Reading an antibody interface on a UPF0102 protein

A glutamine on one of the target's helices sits where the two chains of this antibody meet, with both VH and VL reaching it through hydrogen bonds. The target is the UPF0102 protein HMPREF9290_1074, from Bacillota, and the binder is an Fv of 238 residues.

Target sequence: MTTYKKTVGDFGEDLVEEYLRNKGYDILYRNFRKPFGEIDIIARIDEIVVFVEVKTRKNKYFANPSEAVTISKQQKIIKASQAYLMENDLTDSIIRFDVAEVIRVDWEINYIENAF

Starting design: VH: QVQLVESGGGVVRPGRSLRLSCAASGFTFSNRDMNWVRQAPGKGLEWVAYISSDGSDIYYRDSVKGRFTISRDDSKNTLYLQMNSLRTEDTAVYYCARNGVPIVSPDFRLHYLLVWGLGTTVTVSS VL: DIVMTQSPLSLSVTPGEPASISCRSSQSLVNSYLNILLDWYLQKPGHSPQLLIYLVSLRGSGVPDRFSGSGSGTEYTLKISRVEAEDVGVYYCMQGLQFPPTFGQGTKLEIK

The two are predicted to dock like this:
């Protein structure tokens, strides 16, 4: 039997999920993966399907260029989102791409709507 | 069920006008970009015109600019193509087509053509 | 305008055998977010076109997994791993990168 252990990333995603639920979002899916890309959290608010990338930052006072969602990562998220929408018959949805930054020193969330 | 049904086709002489309609059902029409695509007899597909969901962006193929006008009436879930000064080369089956969910790009309005209508035939002959 | 060139223009295939259709674009189809805006459509005899593949390799709803798309740069391929009678029709590639969107000439697939 394999003992499951949450990583720091899994905990950050759990926090973002709870944050979204408290803001009135429905959580549709977690960790949607394709060979060409992946999406951390997929949620819905009103008629909008929201694709959320969860990023961890050391603290709010340091900006590290490697912590940004790169164009290459954005491309992968966009392609994976298209697959999700088609597979789940959500092709008449309005969509949004958000970024949730998890600040590790205090586990606060800096949530960015329409990040890309 | 999602459906697009075109009407208004017919046989007309060159220089005359026709107005095509496309009745949409089964989706929120006001949220979707729309297109007209045509196919001459025995020939391939040719894009004709595009209108964005809010009507703010409109594009035409060069050969129909100034003669054709695409429009939409969201209260009737209907897309239109007003075709003036028709020419024999406009003879085709005309399809309306709905885009899929936008592929994110600030520079770009076109996306794949997900839902296609049944087509309506326009014949321009003397 | 971006020119899309298909080959072959006609293809006759024994049922159960694979088929391959090529599409070449006159320029790169990569958008500013590095997505490649190349689609494939099938028009069955007497029917409207239907989406098969978009973004080079994503299958449309209800499209069997025997259909696959690949390619990069200016060269793209649609493959059918095992042709069935229902696959008869004309296949079109289309670029969606810029106005006007343009189709290839079409490839007619027939059963031997």
């Amino acid at each position: 039997m394999t003992t499951y252990k949450k990583t720091v990333g899994d905990f950050g995603e759990d926090l973002v999920e709870e944050y979204l639920r408290n803001k009135g979002y429905d959580i549709l899916y977690r960790n949607f993966r394709k060979p060409f890309g992946e999406i951390d959290i997929i949620a819905r608010i009103d008629e909008i399907v929201v694709f959320v990338e969860v990023k961890t930052r050391k603290n709010k006072y340091f900006a590290n260029p490697s912590e940004a969602v790169t164009i290459s990562k954005q491309q992968k998220i966009i392609k994976a989102s298209q697959a999700y929408l088609m597979e789940n018959d959500l092709t008449d949805s309005i969509i949004r791409f958000d970024v949730a930054e998890v600040i590790r020193v205090d586990w606060e969330i800096n949530y960015i709507e329409n990040a890309f | 069920q999602v459906q697009l049904v075109e009407s208004g086709g017919g046989v007309v002489r060159p220089g005359r006008s026709l107005r095509l309609s496309c009745a949409a059902s089964g989706f929120t029409f006001s949220n979707r970009d729309m297109n007209w695509v045509r196919q001459a007899p025995g020939k391939g597909l040719e894009w004709v015109a595009y209108i964005s969901s809010d009507g703010s962006d409109i594009y035409y193929r060069d050969s129909v600019k100034g003669r054709f006008t695409i429009s939409r009436d969201d209260s009737k879930n209907t897309l239109y193509l007003q075709m003036n000064s028709l020419r024999t080369e406009d003879t085709a089956v005309y399809y309306c087509a709905r885009n899929g969910v936008p592929i994110v790009s600030p520079d770009f309005r076109l996306h794949y053509l997900l839902v296609w209508g049944l087509g309506t035939t326009v014949t321009v002959s003397s | 305008d971006i020119v899309m060139t298909q080959s072959p223009l006609s293809l006759s295939v024994t049922p159960g055998e694979p088929a391959s259709i090529s599409c070449r674009s006159s320029q790169s189809l990569v958008n500013s977010y590095l997505n490649i805006l190349l689609d494939w459509y099938l028009q069955k005899p007497g029917h409207s076109p239907q989406l098969l593949i978009y973004l080079v390799s994503l299958r449309g709803s209800g499209v069997p997994d025997r259909f696959s798309g690949s390619g990069s740069g200016t060269e793209y391929t649609l493959k059918i791993s095992r042709v069935e009678a229902e696959d008869v029709g004309v296949y079109y590639c289309m670029q969606g990168l810029q106005f006007p969107p343009t189709f290839g000439q079409g490839t007619k697939l027939e059963i031997k």

Every structure here is predicted, and every verdict on binding is computed from those structures rather than measured. Each variant is compared with the reference, the best design so far. Numbering is sequential along each chain, and residues without a VH or VL label belong to the target.

In the variant with asparagine in place of VL Leu34, the predicted interaction with the target is greatly weakened. This CDR-L1 leucine lies against Ile71 and Gln75 on the helix. The variant cannot be placed with confidence, so the loss of a nonpolar contact is only a plausible explanation.

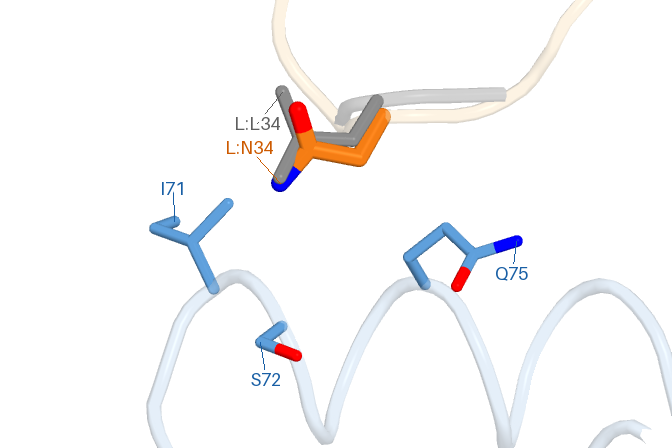
Asparagine (orange) in place of VL Leu34 (gray), with the variant laid onto the earlier pose and target residues Ile71, Ser72 and Gln75 in blue. These views use one predicted model apiece and draw its polar contacts as dashes; some don't hold up in repeat predictions, and the text doesn't count them.

The modelled effect of aspartate in place of VL Asn35 is detrimental. The asparagine hydrogen-bonds to the backbone of Gln75, whereas aspartate hardly reaches that residue, probably because a carboxylate has no hydrogen to donate. Nearby, VL Tyr33 trades Ile78 for Gln75, and VL Leu34 loses Ile71.

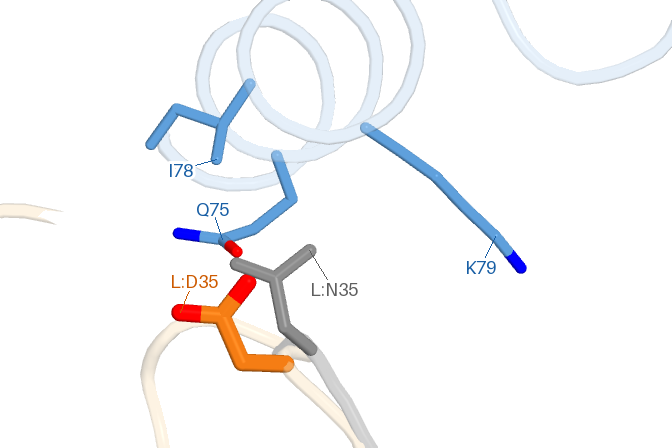
Aspartate in place of VL Asn35, beside Gln75, Ile78 and Lys79.

Assuming the binder acquires phenylalanine in place of VH Arg32, the complex is expected to be more stable. Both side chains rest against Asp92 from CDR-H1, though the ring gives up arginine's hydrogen bond to the Ser93 backbone. Meanwhile, VH Arg98 gains a salt bridge with Asp92, so removing one positive charge may let another pair up more effectively. This variant becomes the reference.

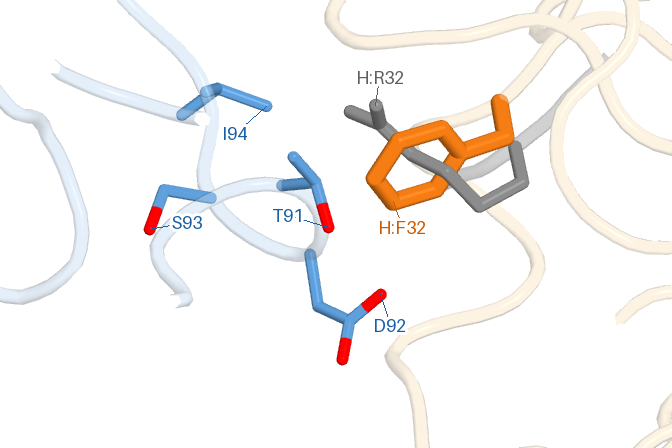
Phenylalanine in place of VH Arg32, with Thr91, Asp92, Ser93 and Ile94.

With valine in place of VH Tyr112, predicted binding goes down sharply. In the current reference, this CDR-H3 tyrosine leans on Met86, which the much shorter valine only grazes. The pose shifts, and although new contacts appear, others vanish, including that between VH Val101 and Ile95. The ring's reach seems to help seat the whole antibody.

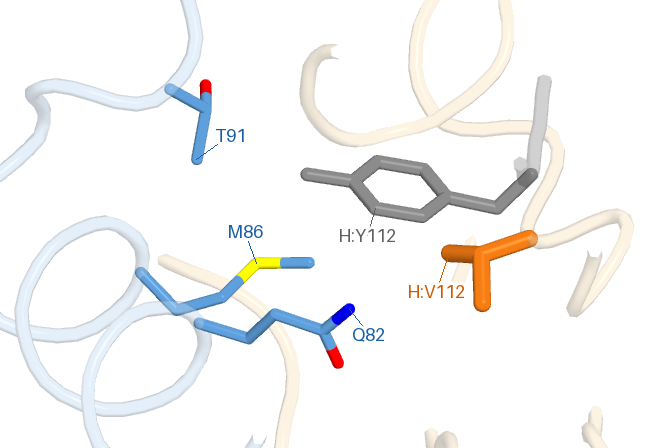
Valine in place of VH Tyr112, near Gln82, Met86 and Thr91.

The binder bearing isoleucine in place of VH Phe108 is predicted to stick better than the reference. Phenylalanine contacts Ile78, while isoleucine keeps that contact and adds Phe97 and Phe116. Elsewhere in CDR-H3, VH Pro102 gains Ser93 and VH Leu110 gains Ile78. The smaller, branched side chain apparently lets the loop settle into this hydrophobic patch, and the mutation is carried forward.

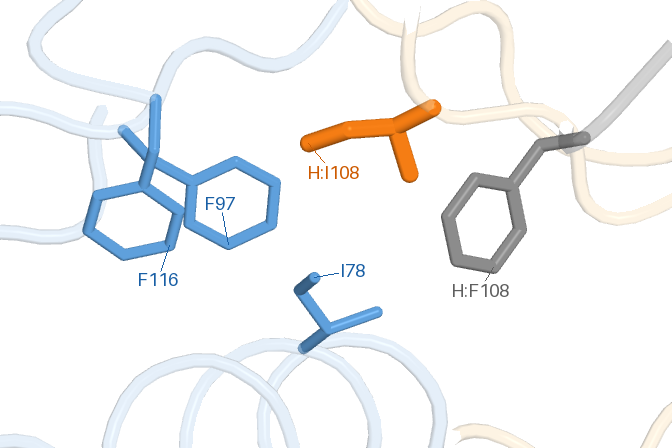
Isoleucine in place of VH Phe108, among Ile78, Phe97 and Phe116, with the old binder laid onto the new pose.

If leucine is engineered in place of VH Val101, the target is expected to find the antibody a far looser partner. This CDR-H3 valine nestles among Leu85, Thr91 and Ile95. Leucine may be too long for that space, but the variant yields no reliable pose against which to check the idea.

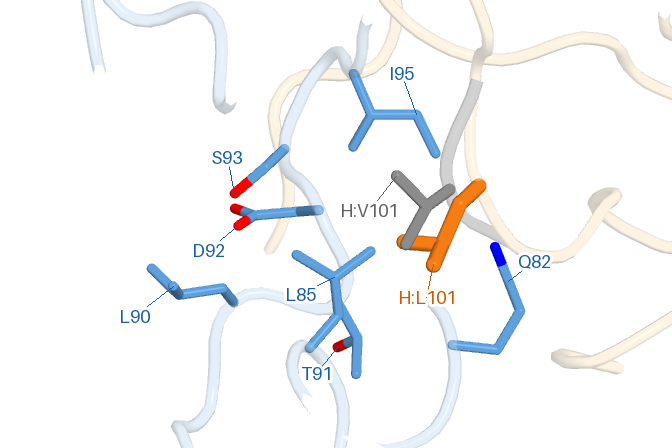
Leucine in place of VH Val101, with surrounding target residues including Leu85, Thr91 and Ile95.

In the variant with phenylalanine in place of VL Ser32, the computed interaction is essentially preserved. Serine only skims Ile71, and the ring makes proper contact with it. That extra nonpolar contact from CDR-L1 brings no clear benefit, so the reference keeps its serine.

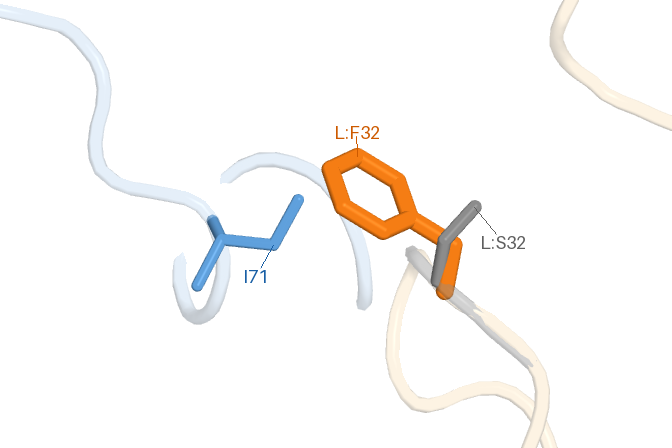
Phenylalanine in place of VL Ser32, next to Ile71.

The effect of tyrosine in place of VH Leu114 on predicted binding is unfavorable. Leucine, near the end of CDR-H3, sits against Thr91, and tyrosine retains that contact while also reaching Met86. The contacts do not explain the decline, and leucine stays.

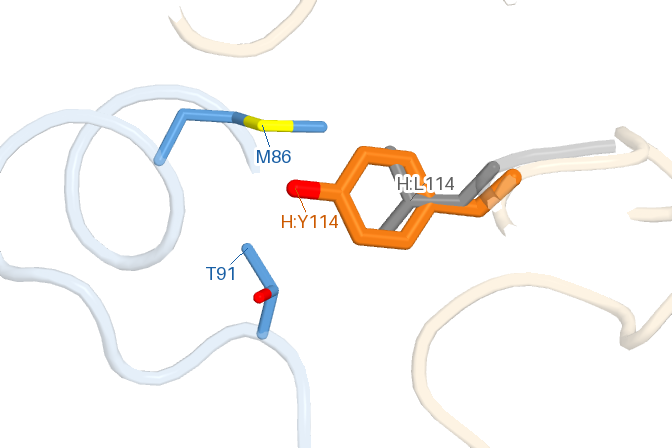
Tyrosine in place of VH Leu114, with Met86 and Thr91.

Should the binder acquire threonine in place of VL Asn35, the modelled complex becomes less stable. Asparagine now both bonds to the Gln75 backbone and rests on Ile78, while threonine scarcely meets either. Other contacts rearrange, with VL Leu34 gaining a hydrogen bond to Gln75 and VH Ile108 losing Phe97. Threonine can donate a hydrogen bond, but its hydroxyl probably sits too close to its own backbone to stand in for the amide.

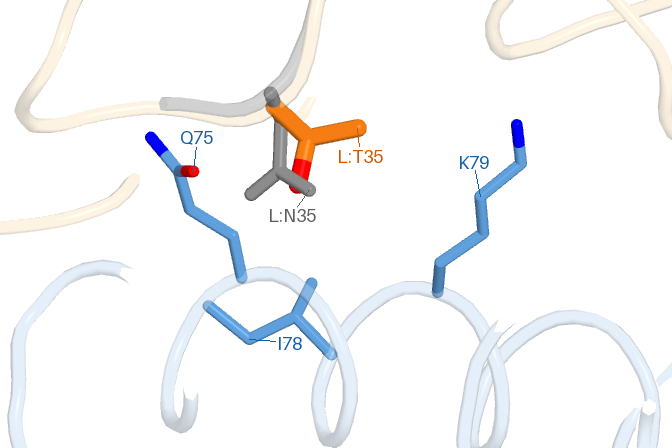
Threonine in place of VL Asn35, beside Gln75, Ile78 and Lys79.

If asparagine is put in place of VH Ser105, computed binding goes up. This CDR-H3 serine only brushes Asn114 and Phe116 at the target's C-terminal end, whereas asparagine lies against Phe116. No new hydrogen bond appears, so the gain likely comes from the larger side chain reaching the ring. This variant is the new reference.

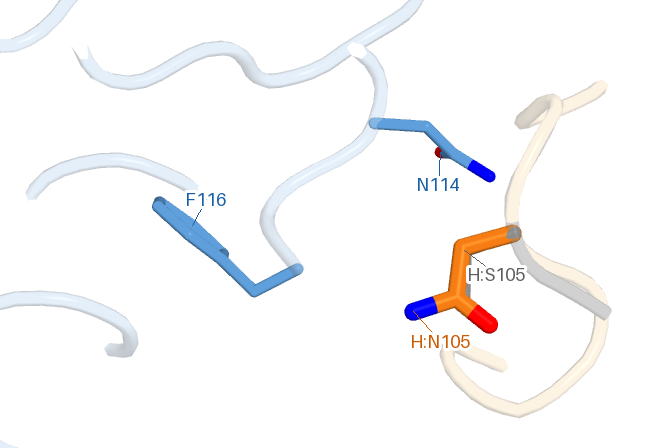
Asparagine in place of VH Ser105, near Asn114 and Phe116.

On this updated background, the binder bearing leucine in place of VH Val101 is predicted to stick less well than the reference. This time there is a pose to inspect: leucine keeps valine's partners and adds Leu90 and Ser93. However, Asp92 loses its salt bridge with VH Arg98 and its contacts with VH Phe27 and VH Phe32. The extra bulk seems to disturb the grip on that loop, despite new hydrogen bonds from VH Thr28 to Asp92 and from VH Asn31 to Glu47.

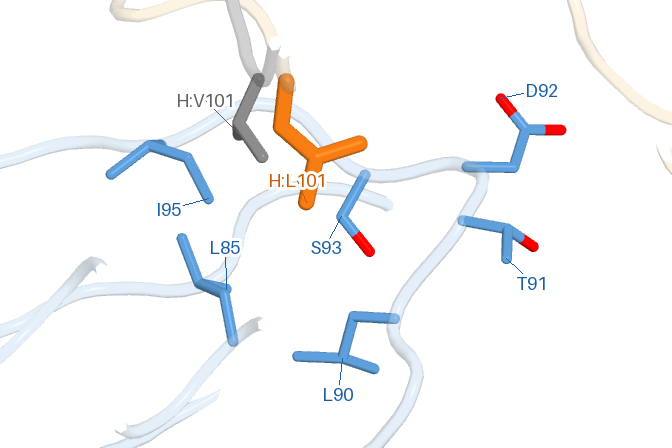
Leucine in place of VH Val101, with Leu85, Leu90, Thr91, Asp92, Ser93 and Ile95.

With aspartate engineered in place of VH Asn31, the target is expected to find the antibody a largely unchanged partner. Either residue lies against Ile94, which suggests that this CDR-H1 contact depends more on their shared shape than on charge. The mutation is not kept.

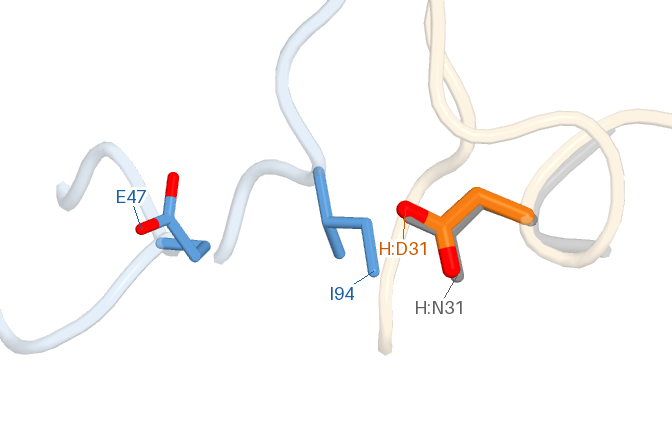
Aspartate in place of VH Asn31, with Glu47 and Ile94.

In the variant with isoleucine in place of VH Val101, the modelled interaction is weakened. Isoleucine touches Leu85, Thr91 and Ile95 just as valine does, and VH Leu114 and VL Ser61 even gain contact with Met86. The contacts alone do not account for the loss, though together with the leucine results it suggests little room for anything larger than valine.

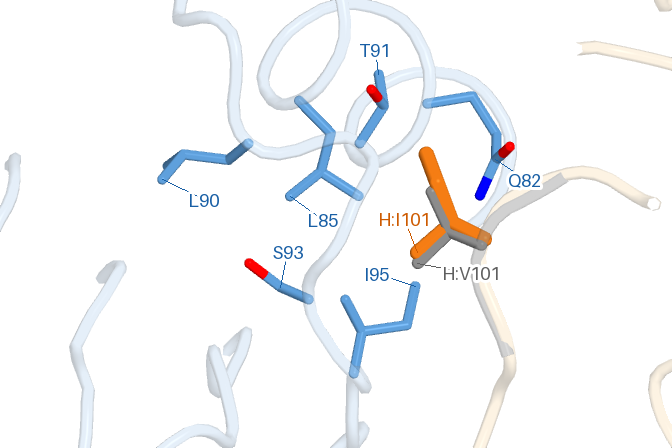
Isoleucine in place of VH Val101, with surrounding target residues including Leu85, Thr91 and Ile95.

The predicted effect of isoleucine in place of VH Val104 is roughly neutral. The side chain exchanges Asn114 for Ile48 and Ile94 while staying against Arg96, and the backbone-to-backbone hydrogen bond with Ile95 survives. That bond, which either residue can make, may matter more at this CDR-H3 position than the exact packing. The reference retains valine.

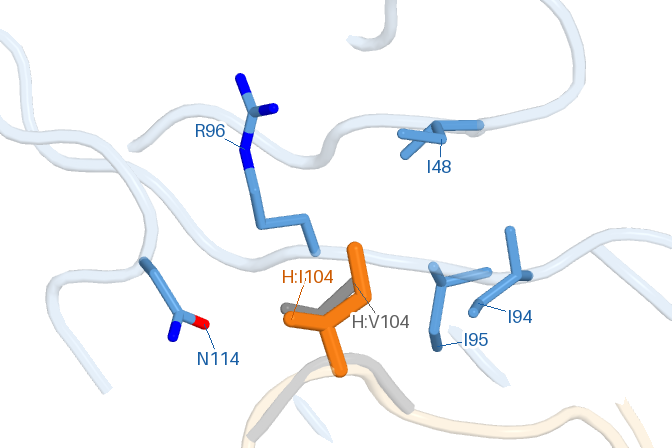
Isoleucine in place of VH Val104, with Ile48, Ile94, Ile95, Arg96 and Asn114.

Assuming the binder takes on tyrosine in place of VL Asn35, the complex is expected to be much less stable. The ring still meets Ile78, but the side-chain hydrogen bond to the Gln75 backbone is gone. Although the backbone of VL Tyr33 picks up a bond to Gln75, VH Ile108 loses Phe97 and Phe116, and VH Pro102 loses Ser93. Bulk in CDR-L1 thus appears to unsettle CDR-H3 as well.

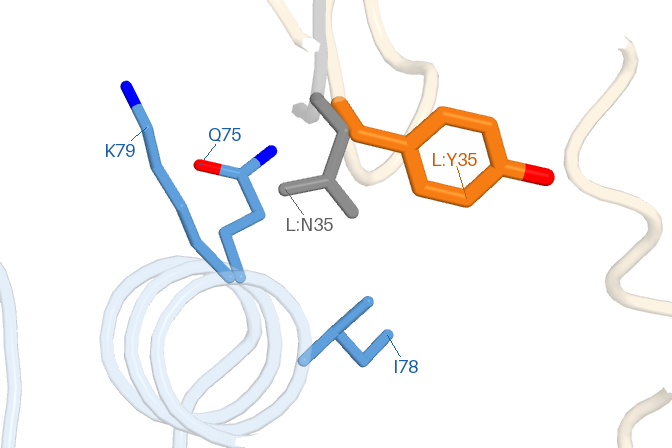
Tyrosine in place of VL Asn35, beside Gln75, Ile78 and Lys79.

The best design of the series carries phenylalanine in place of VH Arg32, asparagine in place of VH Ser105 and isoleucine in place of VH Phe108, with VL unchanged. Its predicted binding is far better than that of the start, and its interface is modelled with confidence.

Final design: VH: QVQLVESGGGVVRPGRSLRLSCAASGFTFSNFDMNWVRQAPGKGLEWVAYISSDGSDIYYRDSVKGRFTISRDDSKNTLYLQMNSLRTEDTAVYYCARNGVPIVNPDIRLHYLLVWGLGTTVTVSS VL: DIVMTQSPLSLSVTPGEPASISCRSSQSLVNSYLNILLDWYLQKPGHSPQLLIYLVSLRGSGVPDRFSGSGSGTEYTLKISRVEAEDVGVYYCMQGLQFPPTFGQGTKLEIK

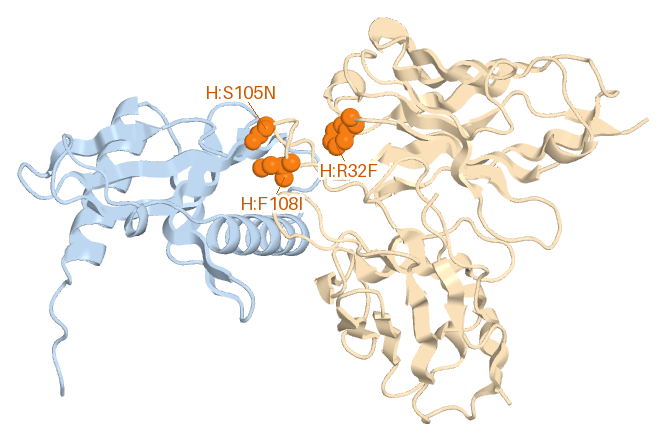
The whole final complex, with the target in pale blue, the binder in pale orange and the side chains that differ from the start as orange spheres.

For this target, the predictions favor a largely hydrophobic CDR-H3 with carefully sized side chains. Its backbone pairs with the target strand at Ile95, while VH Val101 fits among Leu85, Thr91 and Ile95, the branched VH Ile108 meets Ile78, Phe97 and Phe116, and VH Asn105 reaches Phe116. Around Asp92, they favor an uncharged ring at VH position 32 alongside the salt bridge from VH Arg98. Along the helix, they favor the long reach of VH Tyr112, which hydrogen-bonds in the final model to the central glutamine, Gln82, together with the nonpolar VL Leu34 and the amide of VL Asn35.

The changes to avoid, by the same predictions, are enlarging VH Val101 or VH Leu114, shortening VH Tyr112, making VL Leu34 polar and giving up the hydrogen bond from VL Asn35. VH positions 31 and 104 and VL position 32 tolerate the alternatives tried. Extra contacts alone do not ensure better predicted binding, so a side chain is best judged by how it fits and by what happens to its neighbors.